# Editing a nanobody against a Bacillales oxidase-domain protein

The target is a pyridoxamine 5'-phosphate oxidase N-terminal domain-containing protein from Bacillales.

Target sequence: MTDKQALEKKIIAVLEDNPYCSFGTVEGNQPKVRYMALFHDGLQLHLATSRKTHKVEELQSNPHVFLLAGYDGKWGREVLSIEGTAAVTSDDSLREKVWSKELKRWFSGPDDPDYVILDITPQRIELTSPDMDVQVWER

Starting nanobody: QVQLQESGGGLVQAGGSLRLSCAASGSISSLATMTWYRQAPGKQREWVATMIPFGITFYASSVEGRFTLSRDNAKNTVYLQMNSLKPEDTAVYYCNLDFMASDYWGQGTQVTVSS

The two are predicted to dock like this:
Amino acid sequence: MTDKQALEKKIIAVLEDNPYCSFGTVEGNQPKVRYMALFHDGLQLHLATSRKTHKVEELQSNPHVFLLAGYDGKWGREVLSIEGTAAVTSDDSLREKVWSKELKRWFSGPDDPDYVILDITPQRIELTSPDMDVQVWER
Amino acid sequence: QVQLQESGGGLVQAGGSLRLSCAASGSISSLATMTWYRQAPGKQREWVATMIPFGITFYASSVEGRFTLSRDNAKNTVYLQMNSLKPEDTAVYYCNLDFMASDYWGQGTQVTVSS
């Protein structure tokens, strides 16, 4: 197992333990951030949202994103800082894969016409350990 | 789930003040992002001001120093205090709440600034 493959496994374990993130986007010159439920398939990240939301409009204008996962107000956990790009998709298999009962709060089902996935490809991930050591993954 | 209602718009003389309210039908999470936009007839919607989680605020350069966001959690309401109003501020003002898989918009409130 390479050092990169070992780091990928550590990152995936942190993602599995952290079902939410702060999700950063850009509107013009202004940063925007909101809290989102975080899903993943390996290192590929998925967020569920409605095609009608303003955050989708932001991403159609600028696909660059930042995610922060694992921080809970104190330094005692591993933290992921994730830089990447997002594509908005209504792909049926991806919507089905991400679908969960909690999404019924916002959508009628996995075939809801407004239900879309933000398909996020990481370019750079920093894993910050509780002792403040940083390991860097790059695509 | 959350419905938003803007209020506080109206007709005001240049140099005057108005306070817009965006009232939510339920509790607003401290992790929600609240944004004001405005749209004048024949123009594209313009970003005005944003409050991101934990109350950090940002303003468009055209309104900075004149407009102030604030929040009253007990009333589930976000305010936009607009001072030193100019005719260029004339627009319909919309609030947006962004949290988790959705966002929510109000129906808007008209602000008209006469010279």
């Amino acid at each position: 197992m390479t050092d990169k493959q070992a780091l990928e496994k550590k990152i995936i374990a942190v993602l599995e333990d952290n079902p939410y993130c702060s999700f950063g986007t850009v509107e013009g010159n202004q940063p925007k951030v909101r809290y989102m439920a975080l899903f993943h398939d390996g290192l590929q990240l998925h967020l569920a949202t409605s095609r009608k939301t303003h955050k989708v409009e932001e991403l159609q204008s600028n696909p660059h994103v930042f995610l922060l996962a694992g921080y809970d107000g104190k330094w005692g956990r591993e933290v992921l800082s994730i830089e990447g790009t997002a594509a908005v998709t209504s792909d049926d298999s991806l919507r089905e894969k991400v679908w969960s009962k909690e999404l019924k709060r916002w959508f009628s089902g996995p075939d809801d016409p407004d239900y879309v996935i933000l398909d996020i490809t990481p370019q750079r991930i920093e894993l910050t350990s509780p002792d403040m050591d940083v390991q860097v993954w790059e695509r | 789930q959350v419905q938003l209602q803007e209020s506080g718009g109206g007709l005001v003389q240049a140099g005057g003040s108005l306070r817009l309210s965006c009232a939510a039908s339920g509790s607003i999470s401290s992790l929600a992002t609240m944004t004001w936009y405005r749209q004048a007839p024949g123009k594209q919607r313009e970003w005005v001001a944003t409050m991101i989680p934990f109350g950090i605020t940002f303003y468009a350069s055209s309104v900075e120093g004149r407009f102030t966001l604030s929040r009253d959690n007990a009333k589930n309401t976000v305010y936009l205090q607009m001072n030193s109003l100019k005719p260029e501020d004339t627009a319909v003002y919309y609030c947006n709440l962004d949290f988790m898989a959705s966002d929510y918009w109000g129906q808007g409130t008209q602000v008209t600034v006469s010279s």

Every binding outcome here is computed from predicted structures, with nothing measured.

## CDR1, CDR2 and the target's strand

The first design carries Thr33Gln+Thr50Lys (numbered sequentially along the nanobody) and is predicted to bind much worse than its parent, the starting sequence. In the parent, Thr33 of CDR1 hydrogen-bonds to the backbone of target Val33 and rests against target Arg34, while Thr50 of CDR2 only grazes target Lys32. The edited nanobody has no reliable placement on the target, so its contacts are unknown. Crowding or repulsion between lysines could be responsible.

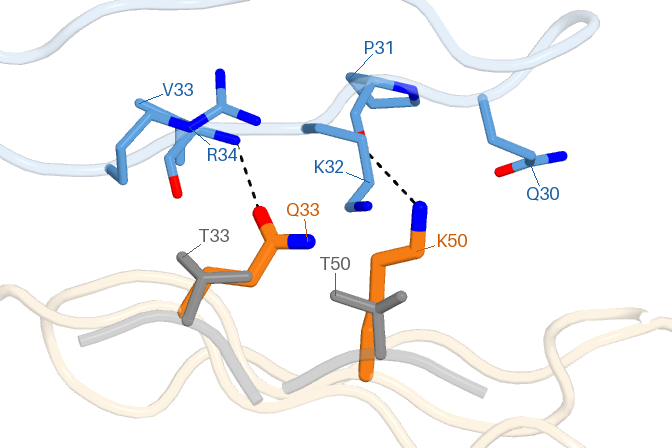
Thr33Gln+Thr50Lys beside target Lys32, Val33 and Arg34, with old side chains in gray, new ones in orange and target residues in blue. The close-ups each come from a single predicted structure, whose polar contacts are dashed; the description keeps to bonds found in a majority of the models.

## CDR3 and the region around target Arg34

With Met100Pro+Asp103Ala, the modelled interaction gets much weaker. The parent's Met100 nestles among target Tyr20, Tyr35, Met36 and Trp106, and its backbone hydrogen-bonds to target Tyr35 and Lys55. Binder Asp103 lies against target Thr53 and bonds to the backbone of target His54. No dependable complex emerges after the edits. Proline lacks a backbone NH and alanine has no polar side chain, so either could disrupt this network.

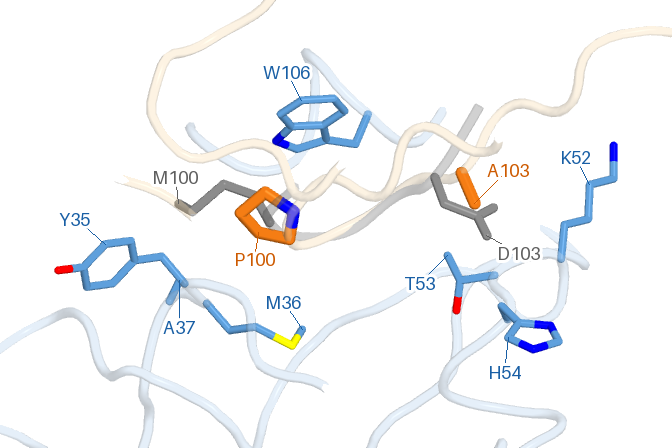
Met100Pro+Asp103Ala with target Tyr35, Met36, Thr53, His54 and Trp106.

Asp98Thr+Phe99Leu is also predicted to bind much worse. Binder Asp98 forms salt bridges with target Arg34 and Lys55, and binder Phe99 leans on target Tyr35. The new binding geometry is uncertain, but the edits remove both a complementary charge and an aromatic ring, and either loss might matter.

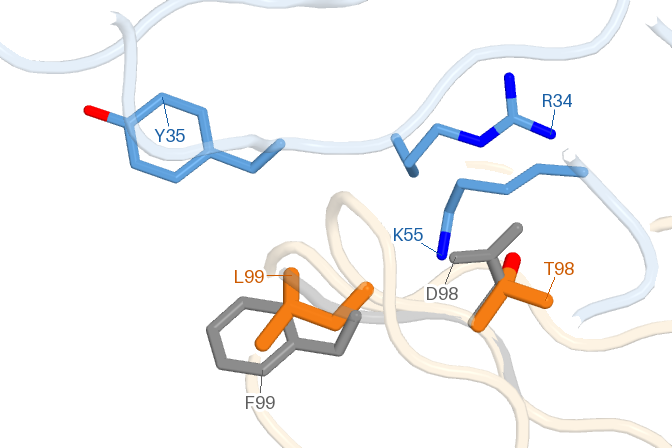
Asp98Thr+Phe99Leu laid onto the parent's pose, with target Arg34, Tyr35 and Lys55.

Thr33Lys, made alone, greatly weakens the modelled interaction. Threonine's hydroxyl, which bonds to the backbone of target Val33, gives way to a long, positive side chain near target Lys32 and Arg34. The prediction settles on no trustworthy arrangement, which suggests that this parent cannot absorb the exchange.

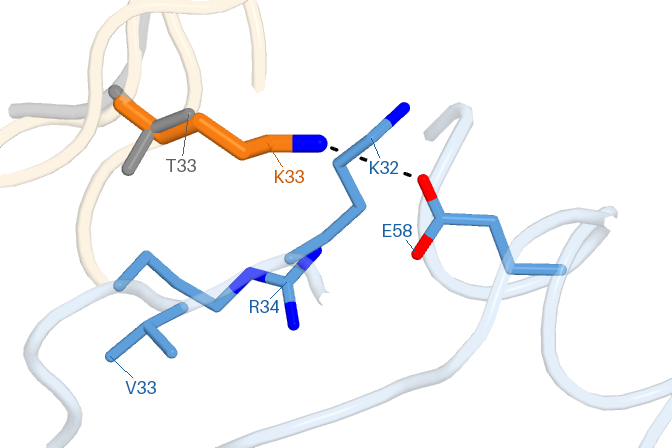
Thr33Lys with target Lys32, Val33, Arg34 and Glu58.

Next comes Phe58Leu+Asp98Tyr, and predicted binding falls sharply. The parent's Phe58, in CDR2, only brushes target Pro31, whereas its Asp98 pairs with target Arg34 and Lys55. Again the new contacts cannot be read reliably. Both designs that remove Asp98 fare badly, pointing to a need for its charge, although each carries another edit.

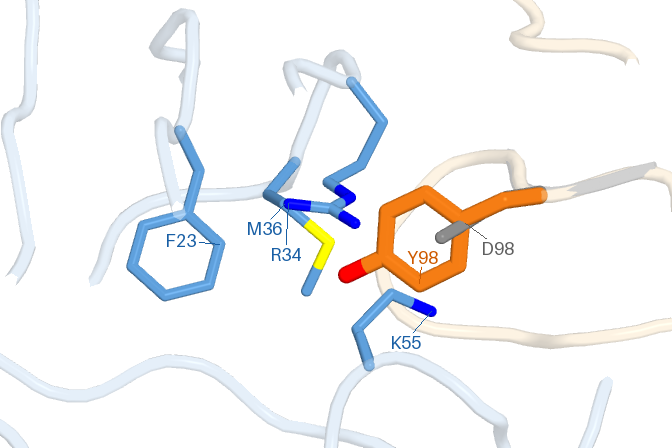
Asp98Tyr laid onto the parent's pose, with target Phe23, Arg34, Met36 and Lys55.

## The aromatic patch at target Trp106 and Phe107

Ile52Ala+Ser102Leu is predicted to bind much better, and this design becomes the parent. In CDR3, Ser102 touches target Trp106 and makes a backbone hydrogen bond to target Lys55. Leu102 gives up that bond but lies against both Trp106 and Phe107 of the target. In CDR2, shortening Ile52 to alanine leaves only a glancing contact with target Val33. Covering aromatic rings with a hydrophobic side chain is a plausible source of the gain, but the smaller residue at 52 may contribute too.

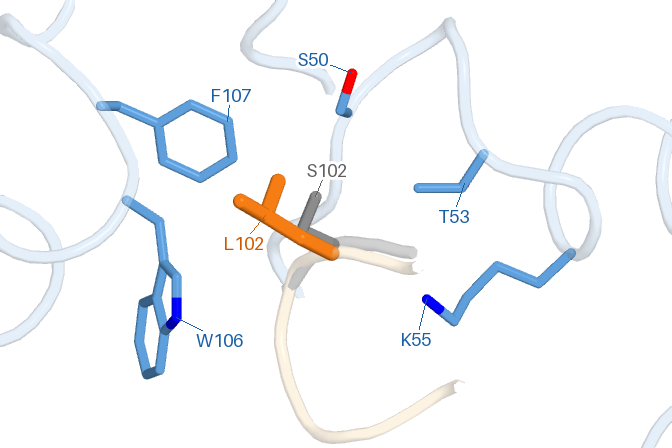
Ser102Leu with target Ser50, Thr53, Lys55, Trp106 and Phe107.

## CDR1 and CDR2 around target Val33

On this parent, Thr33Lys makes the modelled interaction weaker. The lysine lies along target Lys32 and Arg34, bringing its positive charge close to the arginine's. Threonine's bond to the backbone of target Val33 disappears, as does the bond from framework Tyr37 to target Lys32. In this setting, the new packing apparently fails to cover those costs.

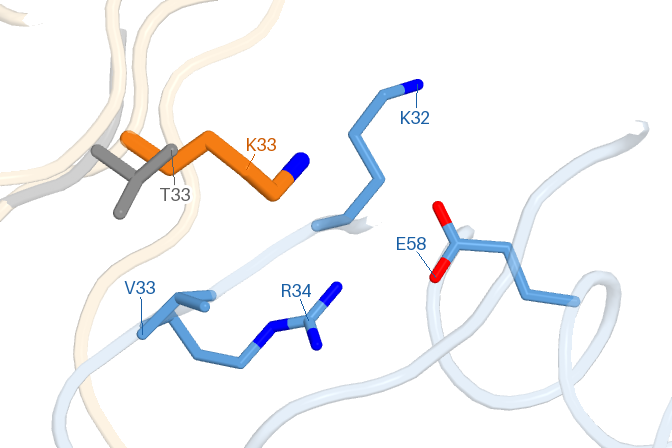
Thr33Lys beside target Lys32, Val33, Arg34 and Glu58.

The design with Leu31Met+Pro53Val is predicted to bind worse. Binder residue 31 still meets target Tyr35, and binder residue 53 still meets target Val33, so the contacts do not explain the decline.

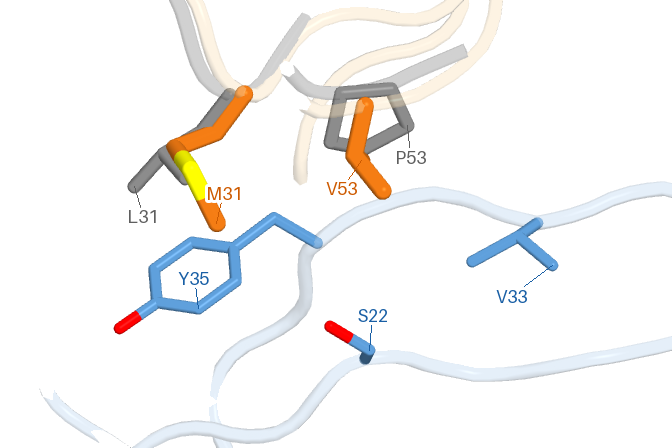
Leu31Met+Pro53Val with target Ser22, Val33 and Tyr35.

Thr50Tyr+Phe54Tyr strengthens the modelled interaction, and both CDR2 edits are carried forward. Where Thr50 hardly reaches target Lys32, Tyr50 rests against target Pro31 and Lys32 and hydrogen-bonds to the Pro31 backbone. Tyrosine seems suited to this gap, offering a broad ring for packing and a hydroxyl at its tip. Binder residue 54 has no consistent contact before or after, so Tyr50 is the likelier contributor, though it is not tested alone.

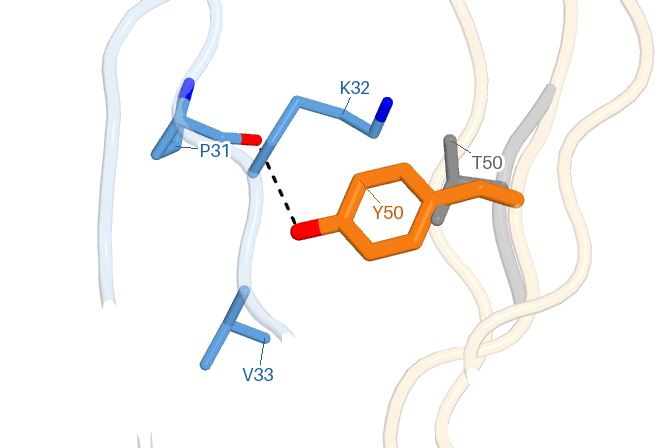
Thr50Tyr with target Pro31, Lys32 and Val33.

## Position 101 in CDR3 and the CDR2 surface

With Tyr50Thr+Ala101Val, the nanobody is predicted to bind worse. Returning to threonine removes the tyrosine's contacts with target Pro31 and Lys32. The parent's Ala101 sits against target Trp106 and Phe107, with backbone hydrogen bonds to target Thr49 and Ser50, and valine keeps all of this except the Ser50 bond. Binder Leu102 gains contact with target Ser50, but binder Met100 loses its hold on target Lys55 and Trp106, and binder Tyr37 no longer presses on target Glu27. Either edit could account for the decline.

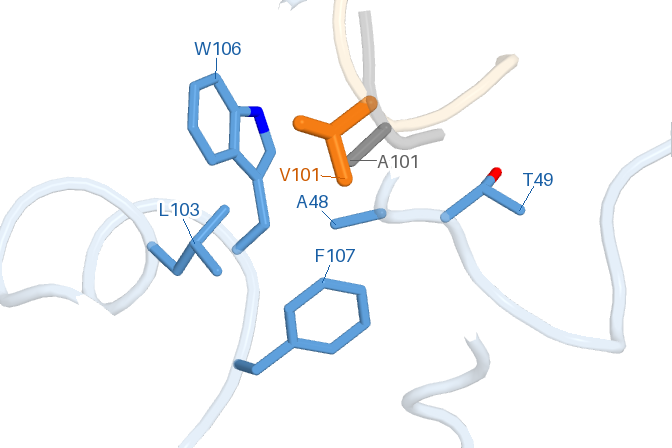
Ala101Val with target Ala48, Thr49, Leu103, Trp106 and Phe107.

Pro53Phe+Ala101Leu leaves the modelled interaction much weaker. Both larger side chains find new neighbours: Phe53 adds target Ser22, and Leu101 adds target Ala48. Yet the backbone bond to target Ser50 is lost, and binder Thr33, Trp47 and Met100 lose their packing against target Arg34, Lys32 and Trp106, respectively. The added bulk may win local contacts by disturbing the wider fit.

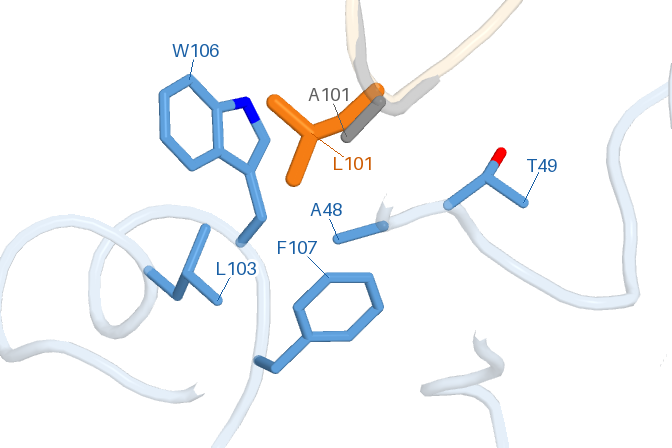
Ala101Leu with target Ala48, Thr49, Leu103, Trp106 and Phe107.

Ala52Met, on its own, is predicted to bind worse. Methionine makes fuller contact with target Val33 than alanine does, but framework Trp47 loses contact with target Lys32. Together with the earlier gain when isoleucine was replaced, this suggests that a small residue suits binder position 52.

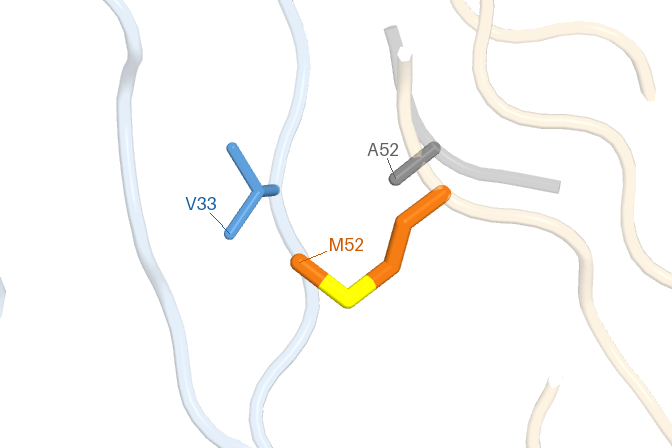
Ala52Met beside target Val33.

For Tyr54Phe+Ala101Val, the modelled interaction gets weaker. Neither aromatic residue at binder position 54 touches the target consistently. Val101 again lacks the backbone bond to target Ser50, and binder Met100 and Tyr37 suffer the same losses as in the earlier valine design. Since Tyr50 stays in place here, the repeated pattern suggests that branched valine fits less comfortably than alanine.

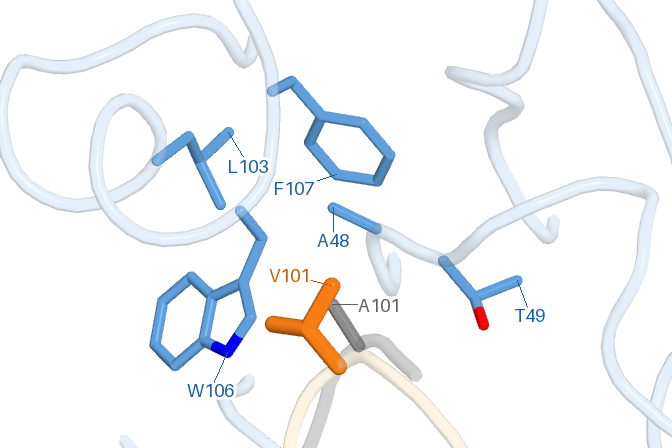
Ala101Val among target Ala48, Thr49, Leu103, Trp106 and Phe107.

Combining Ala101Val+Asp103Glu gives a design predicted to bind much worse. The longer glutamate keeps aspartate's contacts and adds others, including a salt bridge to target Lys55. However, Val101 once more misses the bond to target Ser50. Binder Tyr37 loses its packing with target Glu27 and its bond to target Hist54's neighbouring position is unchanged only in sequence, as the hydrogen bond to target His54 also goes, and binder Met100 parts from target Met36. The extra salt bridge apparently cannot offset these disruptions.

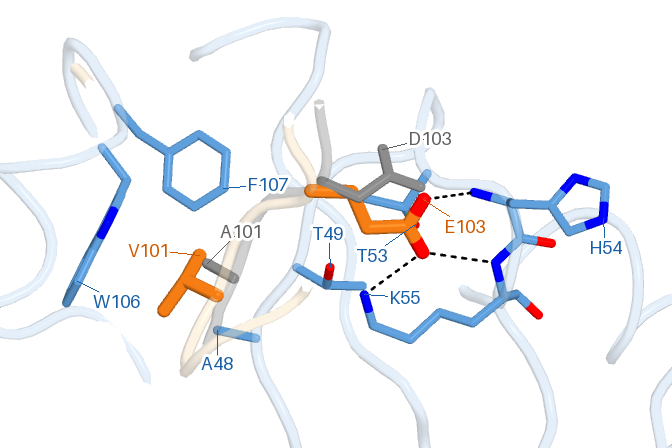
Ala101Val+Asp103Glu with target Thr49, Thr53, His54, Lys55, Trp106 and Phe107.

## Position 33 in CDR1

Made on the parent that carries Tyr50 and Tyr54, Thr33Lys is predicted to bind better and is kept. The earlier costs remain: the lysine's charge is near target Arg34, threonine's hydrogen bond is gone, and binder Tyr37 loses its bond to target Lys32. Now, though, Lys33 lies against target Val33 as well as Lys32 and Arg34, and framework Trp47 gains contact with target Glu27.

Binder Tyr50 also picks up a hydrogen bond to the backbone of target Val33. It may be taking over threonine's job, which would explain why the same edit lowers predicted binding in both parents that lack this tyrosine.

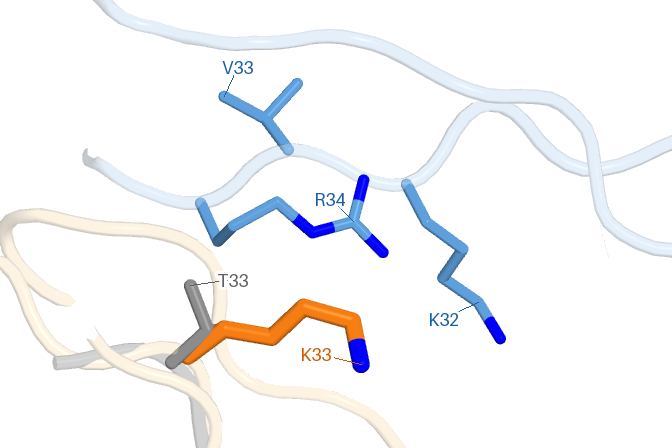
Thr33Lys with target Lys32, Val33 and Arg34.

## The whole interface

The best design overall carries Thr33Lys+Thr50Tyr+Ile52Ala+Phe54Tyr+Ser102Leu. Its interface is modelled with confidence, and it is predicted to bind much better than the starting nanobody.

Final sequence: QVQLQESGGGLVQAGGSLRLSCAASGSISSLAKMTWYRQAPGKQREWVAYMAPYGITFYASSVEGRFTLSRDNAKNTVYLQMNSLKPEDTAVYYCNLDFMALDYWGQGTQVTVSS

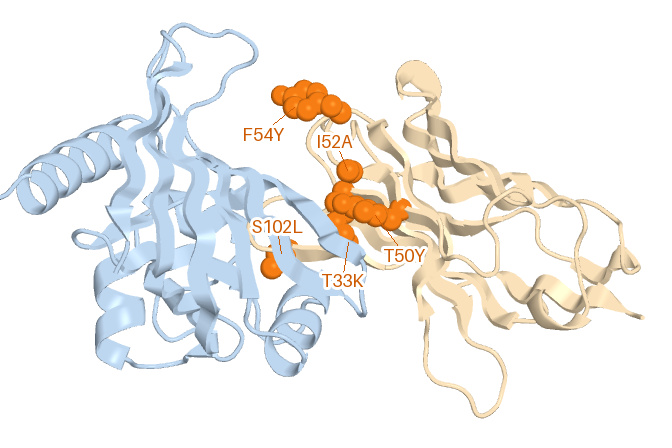
The final complex, with the target in pale blue, the nanobody in pale orange and the side chains that differ from the start as orange spheres.

The predictions favor a CDR3 that combines charge pairing, backbone hydrogen bonds and hydrophobic packing. That means an acidic Asp98 for target Arg34 and Lys55, an aromatic Phe99 against target Tyr35, and a flexible, nonpolar Met100 among the target's aromatics. A small Ala101 preserves the backbone bond to target Ser50, a hydrophobic Leu102 covers target Trp106 and Phe107, and Asp103 bonds to the backbone of target His54. The unedited framework residues Tyr37, Arg45, Trp47 and Trp105 extend the interface around target Glu27, His54 and Glu57.

Along the target's strand from Pro31 to Arg34, the predictions favor a tyrosine at binder position 50, a small residue at 52 and the original proline at 53. Lysine at binder position 33 helps only once Tyr50 and Tyr54 are present. Although much of the evidence comes from paired edits, the predictions argue against removing the charge at 98, putting proline at 100, or adding bulk at 52 or 101, where a new local contact can come at the expense of others across the interface.